Researcher: The target is a DUF1259 domain-containing protein from Planomicrobium sp. CPCC 101110.

Target sequence: MDVYTMNQMETIAEKVTFLLKANMILCEEKCILKKKRTISIHDGHVCINCQLNHHMSFERLQENGFAFNQAEILLLPEEFPTFAYALQDHQLPFPSTYRQSQGNHPHLIVFFIESIEPPDQFAERLSTALHTLEQCSTSHLS

Starting minibinder: PEPEEAAAARRNRRRVRSILKIIASYYDRLRVRVSAGGSGEAVIEKDGFKITVRWPGPAEEVLRRLLRAAQ

Predicted complex (target, then binder):
């Protein structure tokens, strides 16, 4: 890996980290971003905290700015329609390399996505969809 | 139009139901800690998620409240 590719990686990694408000781990050829989302519900007596972790990574960053992107998003079933719509309706369209799938977990959606595109475009689309979830992160039982 | 408070309550009930189903599915990983007086904490932690339930009184009352909240 040459100096230009390393500096490019660091610049993109910082931008993606900012977009996702995530914790970054930068290796020579791979950037891993982790974000914790907490759903808190309480009625003044019982408190429920449901922490769902999100992953994003990109690797094989090329000089033209394209990389292989992956993300793993954990969702409650009732969150999926809004999240999926926001992801699909984004002004940055999916590239032809976009793929998605769901994991086999009962009552919890593990949503996987991947693409070959600039990591900041992948992160921008993902950040917009994740934002729809954060507006419902804290609530009271009554 | 539905009042905002009623809509929020319905969303919370759906969330509680979803979380209870996850707890039931991962029951073998449930860890419980109870203090004097019956207050306590139940935790499920697995790769990717963690659910914590805390309560101030006897566990039987916690279950009743959670089931009522999920109805």
């Amino acid at each position: 890996m040459d100096v230009y590719t390393m500096n490019q990686m660091e610049t993109i990694a910082e931008k993606v980290t900012f977009l996702l408000k995530a914790n970054m781990i930068l290796c020579e050829e791979k950037c891993i971003l982790k974000k914790k989302r907490t759903i808190s519900i309480h009625d003044g007596h019982v408190c429920i905290n449901c922490q769902l972790n999100h992953h994003m990574s990109f690797e094989r960053l090329q000089e033209n700015g394209f990389a292989f992107n992956q993300a793993e998003i954990l969702l409650l079933p009732e969150e999926f329609p809004t999240f999926a719509y926001a992801l699909q309706d984004h002004q940055l369209p999916f590239p032809s390399t976009y793929r998605q799938s769901q994991g086999n977990h009962p009552h919890l959606i593990v949503f996987f996505i991947e693409s070959i595109e600039p990591p900041d475009q992948f992160a921008e689309r993902l950040s917009t969809a994740l934002h729809t979830l954060e507006q419902c992160s804290t609530s009271h039982l009554s | 139009p539905e009042p905002e408070e009623a809509a929020a309550a319905r969303r919370n009930r759906r969330r509680v139901r979803s979380i209870l189903k996850i707890i039931a599915s991962y029951y073998d990983r449930l860890r419980v800690r109870v203090s004097a007086g019956g207050s306590g904490e139940a935790v499920i932690e697995k790769d990717g998620f963690k659910i914590t339930v805390r309560w101030p009184g006897p566990a039987e009352e916690v279950l009743r409240r959670l089931l009522r909240a999920a109805q």

Modeller: All structures here are computed, so every effect on binding is a prediction rather than a measurement.

Researcher: Binder Phe49, in strand 3, packs against target Leu74 and Leu108, and binder Arg65, in helix 2, against target His45. Would F49Q with R65D strengthen the grip?

Modeller: No, the predicted grip is far weaker, so the starting design remains the running best. No reliable pose emerges. Polar glutamine probably suits those leucines poorly, though the charge reversal at 65 could contribute.

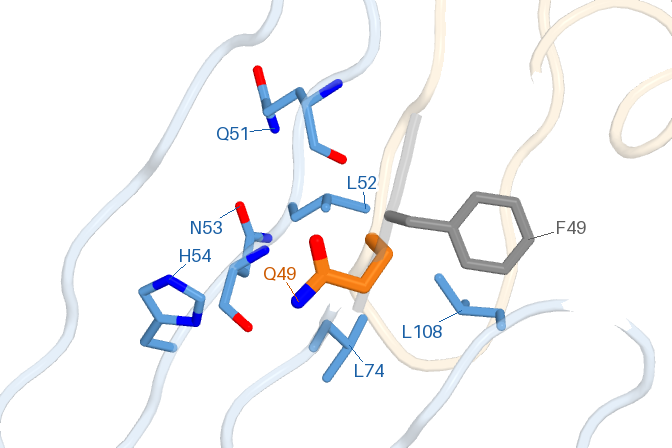
F49Q overlaid on the earlier pose near target Leu74 and Leu108, with the old side chain gray, the new one orange and target residues blue. Dashes in these pictures mark polar contacts in a single prediction; the text counts only contacts that most of the models share.

Researcher: Binder Arg14, in helix 1, rests on target Glu78, while Lys50 in strand 3 pairs backbones with target Gln51. How would R14I and K50E change the interaction?

Modeller: They likely wouldn't, and neither is kept. Both contacts survive in the model, although binder Arg15 loses its backbone bond to target Glu78 and binder Ile19 leaves target Ile48. Backbone pairing needs no particular charge, which may explain the tolerance at 50.

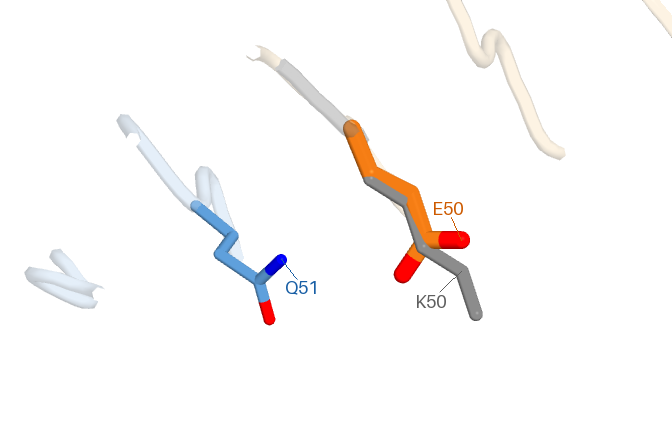
K50E beside target Gln51.

Researcher: Binder Arg15 packs on target Ile41, Leu76 and Cys136 and hydrogen-bonds to Glu78, Cys136 and Ser139. In the binder's loops, Gly48 pairs backbones with target Asn53, and Leu30 has no steady partner. Would R15K, L30I and G48E disrupt binding?

Modeller: No, they enhance predicted binding, and this mutant becomes the running best. Lys15 keeps only target Leu76, Glu48 preserves the pairing, and Ile30 stays clear. Binder Val16, Asp47 and Arg54 gain contacts along the target's Cys47–Asn53 strand, while binder Asn12, Leu66 and Ala69 lose contacts. The binder may sit better along that strand, but no single mutation can take credit.

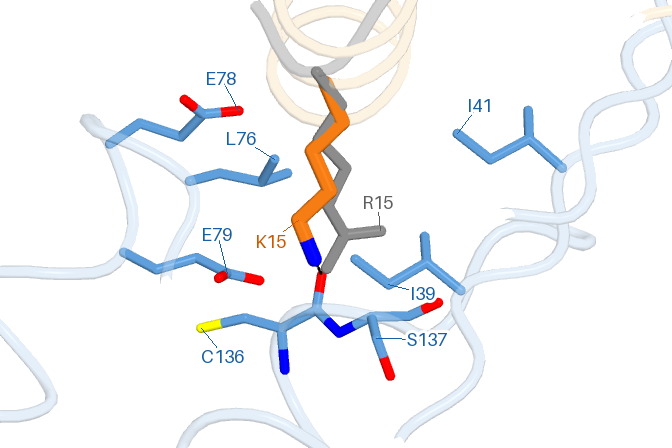
R15K near target Ile41, Leu76, Glu78 and Cys136.

Researcher: In helix 1, Asn12 grazes target Ile41 and Leu141, Ile19 packs on target Ile48, Cys50 and Leu76, and Leu20 on Ile48. Do N12T, I19M and L20I cost us anything?

Modeller: Yes, predicted binding drops, so we drop them too. Thr12 settles on target Ile41, Ser139 and Leu141, and Met19 trades Leu76 for Ile39 and Ile41. But Ile20 lets go of the target, and binder Arg54 and Trp55 lose packing. This hydrophobic patch probably cares about side-chain shape.

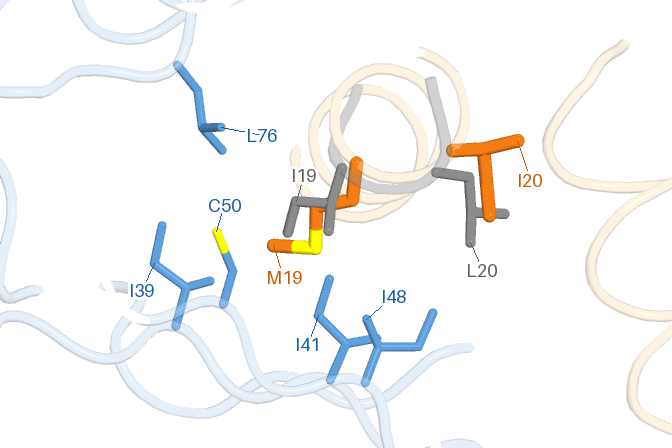
I19M and L20I near target Ile39, Ile41, Ile48, Cys50 and Leu76.

Researcher: Binder Ala8, in helix 1, brushes target Leu141, and Phe49 now lies on target Leu52 and Leu108. Explain briefly how A8W and F49S change binding.

Modeller: They severely erode predicted binding and are discarded. The binder has no dependable placement. Serine is likely too small and polar to cover the leucines, though the bulky tryptophan may also interfere.

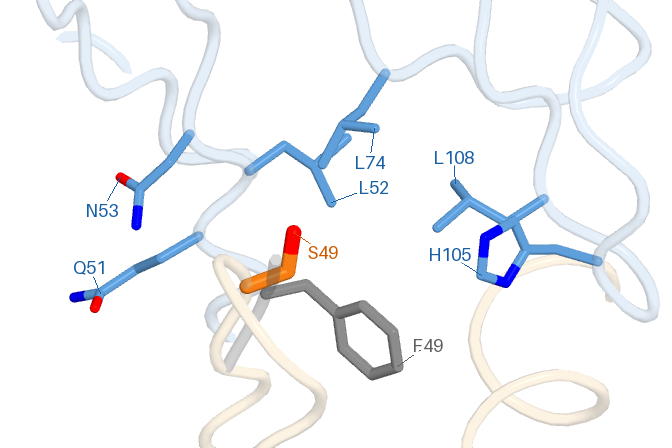
F49S among target Leu52, Leu74 and Leu108.

Researcher: Binder Lys15 touches target Leu76, and Phe49 has its leucine contacts. Would K15R with F49G strengthen the grip?

Modeller: No, the computed grip is much weaker, with no trustworthy pose, and the running best stands. The starting design docks with Arg15, so suspicion falls on losing the ring at 49, a feature shared by every mutant so far that lacks a clear pose.

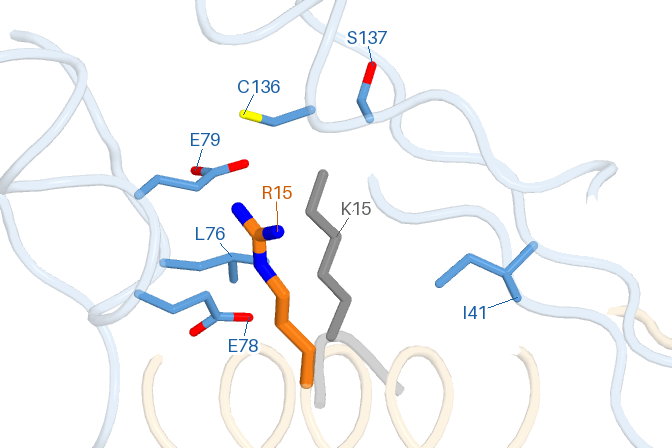
K15R overlaid on the earlier pose near target Leu76, Glu78 and Cys136.

Researcher: Binder Tyr27 is a loop residue without lasting target contact, and Lys50 pairs with target Gln51. How would Y27E and K50R change the interaction?

Modeller: They are predicted to strengthen it, giving a new running best. Glu27 stays off the target, Arg50 makes the same backbone bond, and binder Arg54 stops packing on target Cys47. Those contacts don't explain the gain.

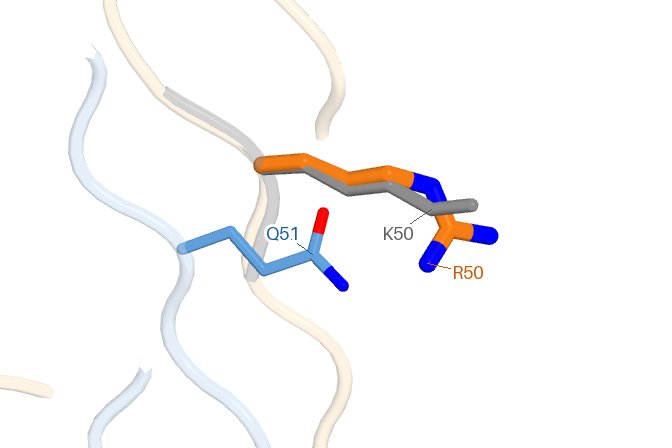
K50R beside target Gln51.

Researcher: Binder Ser39, in strand 2, has no steady contact, while Pro56, in the loop after strand 3, packs on target His45. Would S39I and P56A disrupt binding?

Modeller: Yes, modelled binding suffers, and neither is kept. Ile39 finds no partner, and Ala56 replaces the packing with a backbone bond to His45. Despite new contacts at binder Asn12 and Glu48, its Val16, Phe49 and Trp55 each lose hydrophobic packing. Proline's rigidity may help position the strand's end.

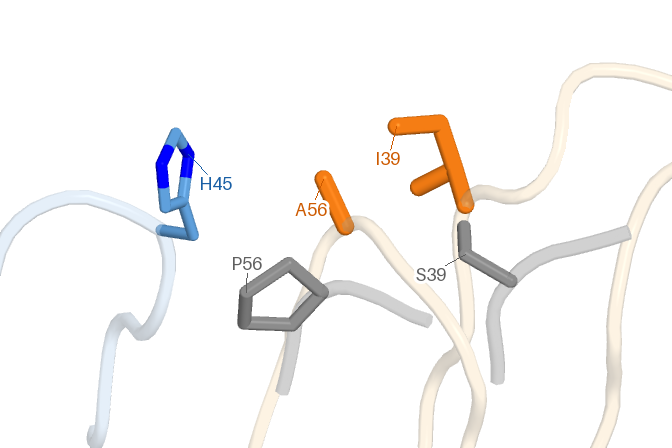
P56A and S39I, with target His45.

Researcher: Binder Val16, in helix 1, packs on target Ile41 and Ile48, Pro56 on His45, and Val62 in helix 2 on nothing consistently. Do V16Q, P56A and V62L cost us anything?

Modeller: Yes, there is a predicted loss, so the running best holds. Gln16 keeps only target Ile41, Leu62 skims target Val46, and Ala56 again bonds to the His45 backbone. Binder Trp55 again leaves Val46, which makes P56A a suspect.

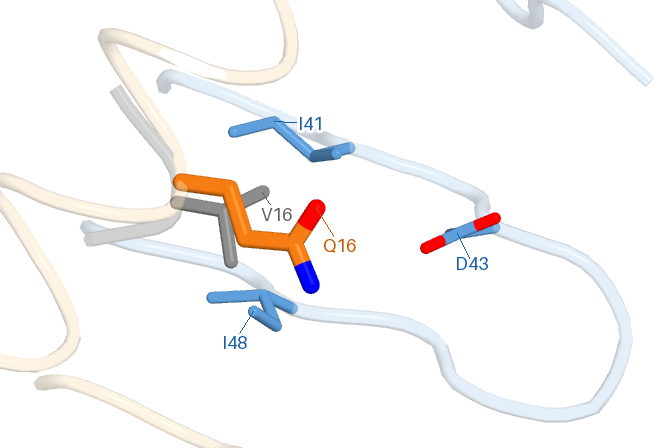
V16Q near target Ile41, Asp43 and Ile48.

Researcher: Take V16Q, at those same isoleucines, with V32F and W55Y. Binder Val32 in strand 1 lacks a steady contact, and Trp55 in strand 3 packs on target Val46. What do they do to binding?

Modeller: They leave predicted binding about as is and aren't adopted. Gln16 retains both isoleucines and hydrogen-bonds to target Asp43. Phe32 stays clear, Tyr55 only brushes target His45, and binder Leu66 picks up Val46, perhaps compensating.

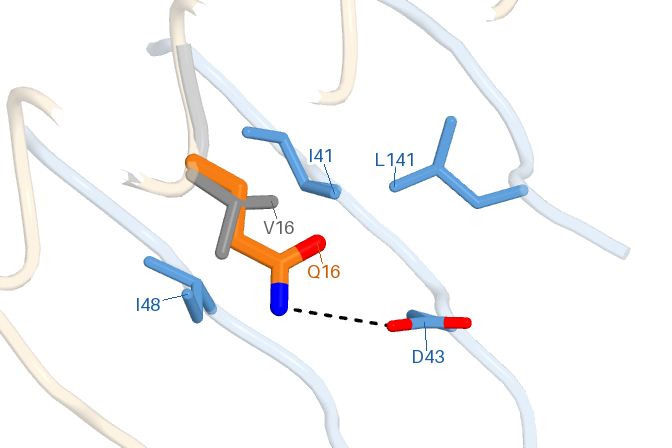
V16Q with target Ile41, Asp43, Ile48 and Leu141.

Researcher: Binder Lys21, in helix 1, lies against target His107. Would K21R, together with V16Q at the isoleucines, strengthen the grip?

Modeller: No, predicted binding stays roughly where it is, as does the running best. Arg21 keeps His107, and Gln16 again packs and bonds to target Asp43. Binder Leu66 replaces Trp55 on target Val46, and binder Ile19 gains target Ile39. Glutamine seems tolerable at 16, suggesting that its earlier loss owes more to the accompanying mutations.

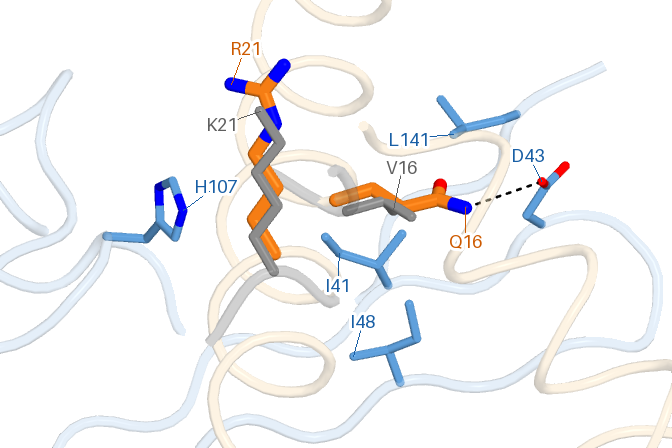
V16Q and K21R near target Ile41, Asp43, Ile48 and His107.

Researcher: Binder Ala8 now grazes target Ser139, and Ala69 in helix 2 has no stable contact. How would A8I and A69L change the interaction?

Modeller: They are expected to weaken it and are set aside. Ile8 loses touch, and Leu69 only skims target Ile41, Asp43 and Ile48. The added bulk apparently finds no snug fit.

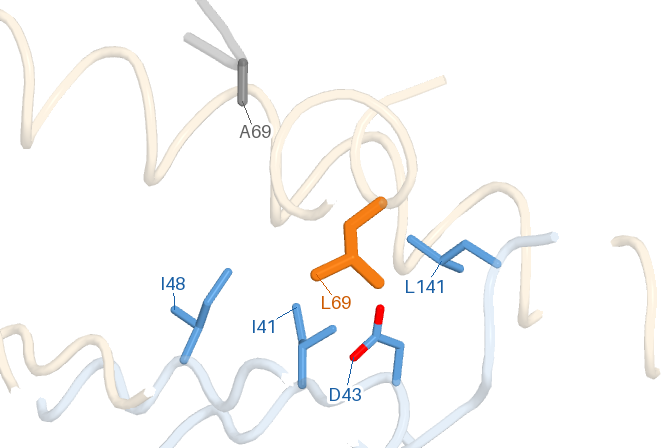
A69L near target Ile41, Asp43 and Ile48, with the old binder overlaid on the new pose.

Researcher: Binder Arg14 rests on target Glu78, and Arg50 pairs with target Gln51. Would R14F and R50K disrupt binding?

Modeller: Yes, predicted binding declines, and both arginines stay. Phe14 and Lys50 keep those contacts. Binder Val16 and Trp55 lose packing, while binder Lys15 and Val62 gain some and Arg65 forms a salt bridge with target Asp43. Arginine may help at 50, but glutamate is tolerated there earlier, and Phe14 could be responsible.

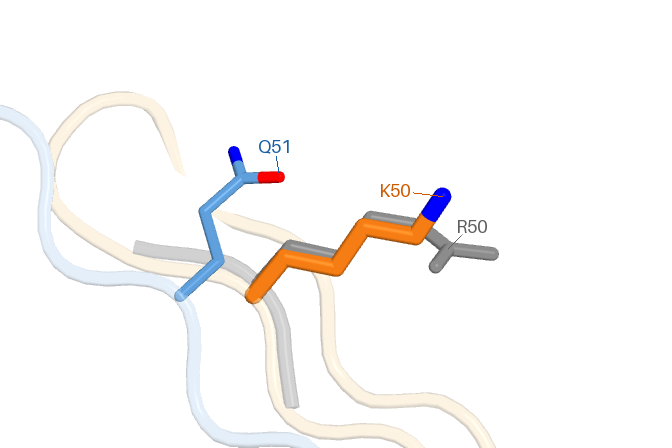
R50K beside target Gln51.

Researcher: Binder Asp47, in the loop before strand 3, bonds through its backbone to target Asn53, and Trp55 packs on target Val46. Do D47P and W55Y cost us anything?

Modeller: No cost is predicted, but no gain, so neither carries forward. Pro47 keeps the bond and Tyr55 keeps the packing. A smaller aromatic ring seems sufficient at 55.

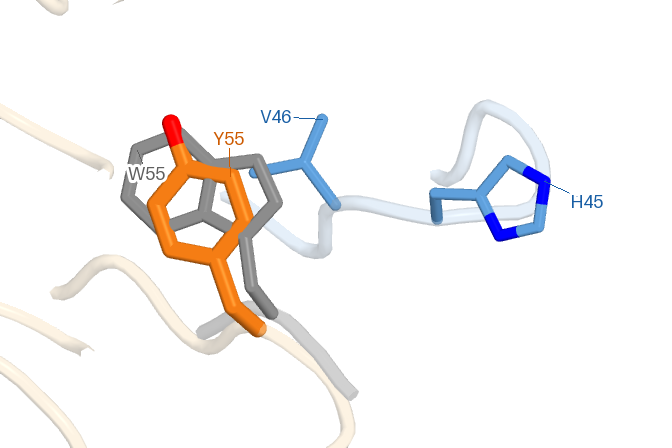
W55Y beside target His45 and Val46.

Researcher: Binder Ile19 packs on target Ile48, Cys50 and Leu76, and Arg54 in strand 3 pairs backbones with target Cys47. Explain briefly how I19V and R54L change binding.

Modeller: They sharply erode computed binding and are rejected. Both positions keep their partners, so those contacts explain little. Valine may underfill the patch. Binder Glu48 also meets target Leu74 and approaches target Glu72, where like charges could repel.

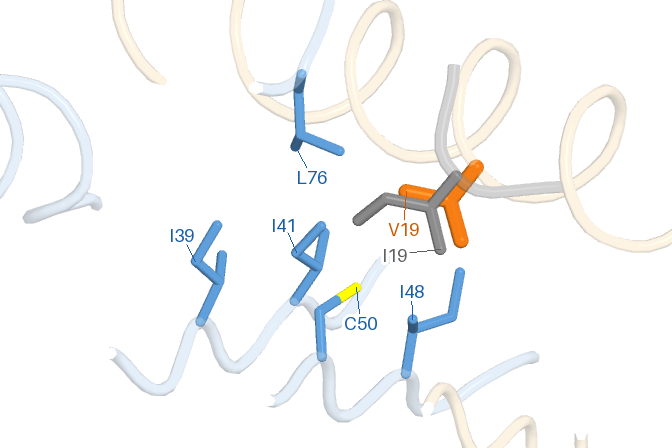
I19V among target Ile48, Cys50 and Leu76.

Researcher: Binder Lys15 touches target Leu76, and Glu48 pairs with target Asn53. Would K15N and E48D strengthen the grip?

Modeller: No, the predicted grip weakens greatly, and the running best stands. Asn15 keeps Leu76 and adds a backbone bond to target Glu78. Asp48 stays paired and touches target Leu74, but sits near the acidic Glu72. Binder Val16 and Ile19 leave target Ile48, and binder Ser25 leaves target Pro106. Repulsion and lost packing probably outweigh new polar contacts from binder Asn12 and Arg65.

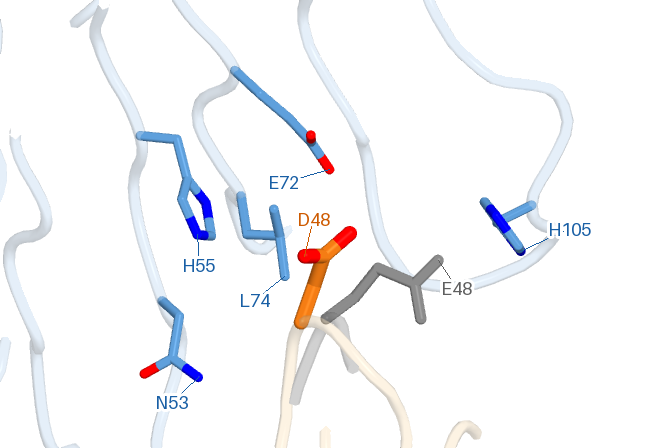
E48D near target Asn53, Glu72 and Leu74.

Researcher: Binder Ala8 grazes target Ser139, Trp55 packs on target Val46, and Pro56 on target His45. How would A8I, W55Y and P56A change the interaction?

Modeller: They would weaken it substantially, by prediction, and none is kept. Ile8 loses contact, Tyr55 merely brushes His45 and Val46, and Ala56 makes its backbone bond. Binder Asn12 and Val16 gain contacts near the target's C-terminus. Since W55Y appears in neutral mutants, A8I and P56A are likelier culprits.

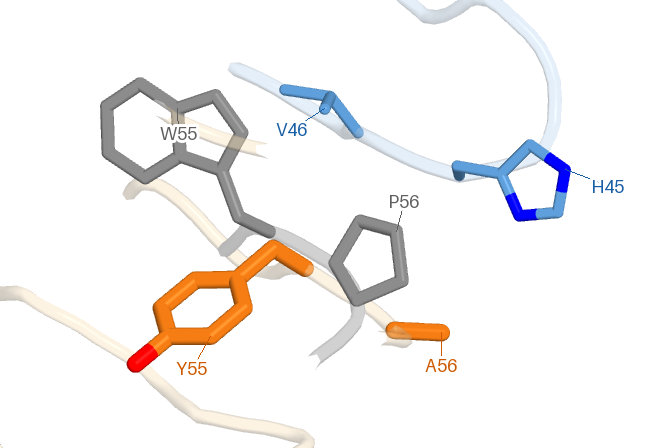
W55Y and P56A beside target His45 and Val46.

Researcher: In helix 1, Glu4 skims target Ser139, Lys15 touches target Leu76, and Ser18 hydrogen-bonds to target Glu78. Would E4I, K15Q and S18A disrupt binding?

Modeller: Yes, predicted binding falls steeply, so these are discarded. Ile4 loses contact, and Ala18 only grazes target Leu76, Pro77 and His107. Gln15 keeps Leu76 and bonds to Glu78, while binder Asn12 and Glu48 gain contacts and Trp55 leaves target Val46. Removing both a hydroxyl and a positive charge near acidic Glu78 plausibly hurts.

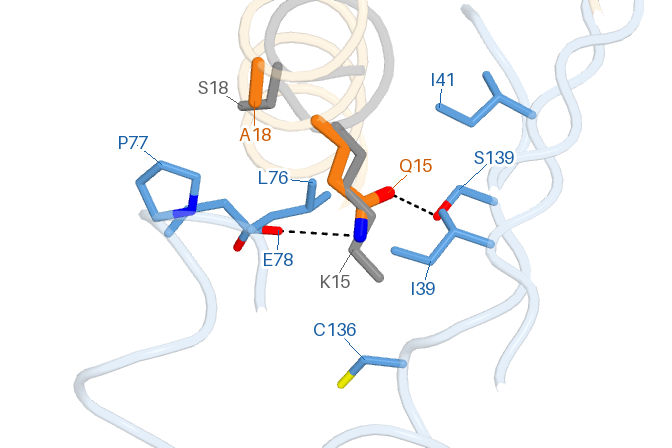
K15Q and S18A near target Leu76, Pro77 and Glu78.

Researcher: Which design comes out best?

Modeller: The one carrying R15K, Y27E, L30I, G48E and K50R, which has a confidently modelled interface and better predicted binding than the start.

Final sequence: PEPEEAAAARRNRRKVRSILKIIASYEDRIRVRVSAGGSGEAVIEKDEFRITVRWPGPAEEVLRRLLRAAQ

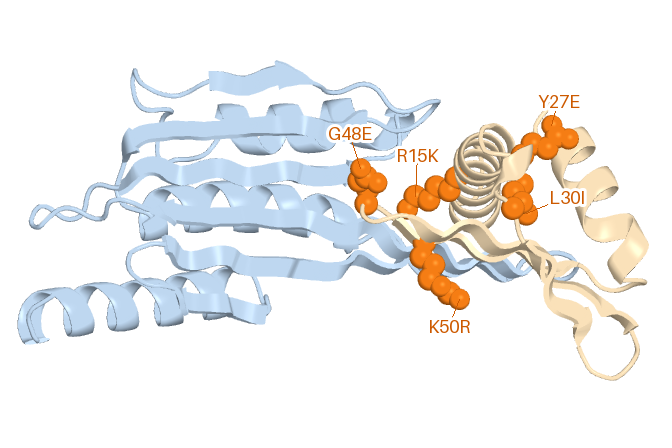
The final complex, with the target pale blue, the binder pale orange and side chains that differ from the start as orange spheres.

Researcher: What does this target want from a binder?

Modeller: The predictions favor a strand whose backbone, at binder positions 48, 50, 52 and 54, pairs with target Asn53, Gln51, Asn49 and Cys47. They favor Phe49 over target Leu52, Leu74 and Leu108, an aromatic at 55 near target Val46, and Pro56 against target His45.

From helix 1, they favor the hydrophobic Ile19 and Leu20 on the patch around target Ile48, with valine or glutamine at 16. Lys15 and Ser18 appear to suit the area around target Leu76 and Glu78. Binder Lys21, Ile22, Ser25 and Tyr26 cover the target's His105–Leu108 loop, though that region is little tested.

Because the mutations come in groups, the warnings are inferences. The predictions disfavor small or polar residues at 49, alanine at 56, bulk at 8, neutral amides at 15, and an acid crowding target Glu72. They also suggest that an extra hydrogen bond is a poor trade for hydrophobic packing.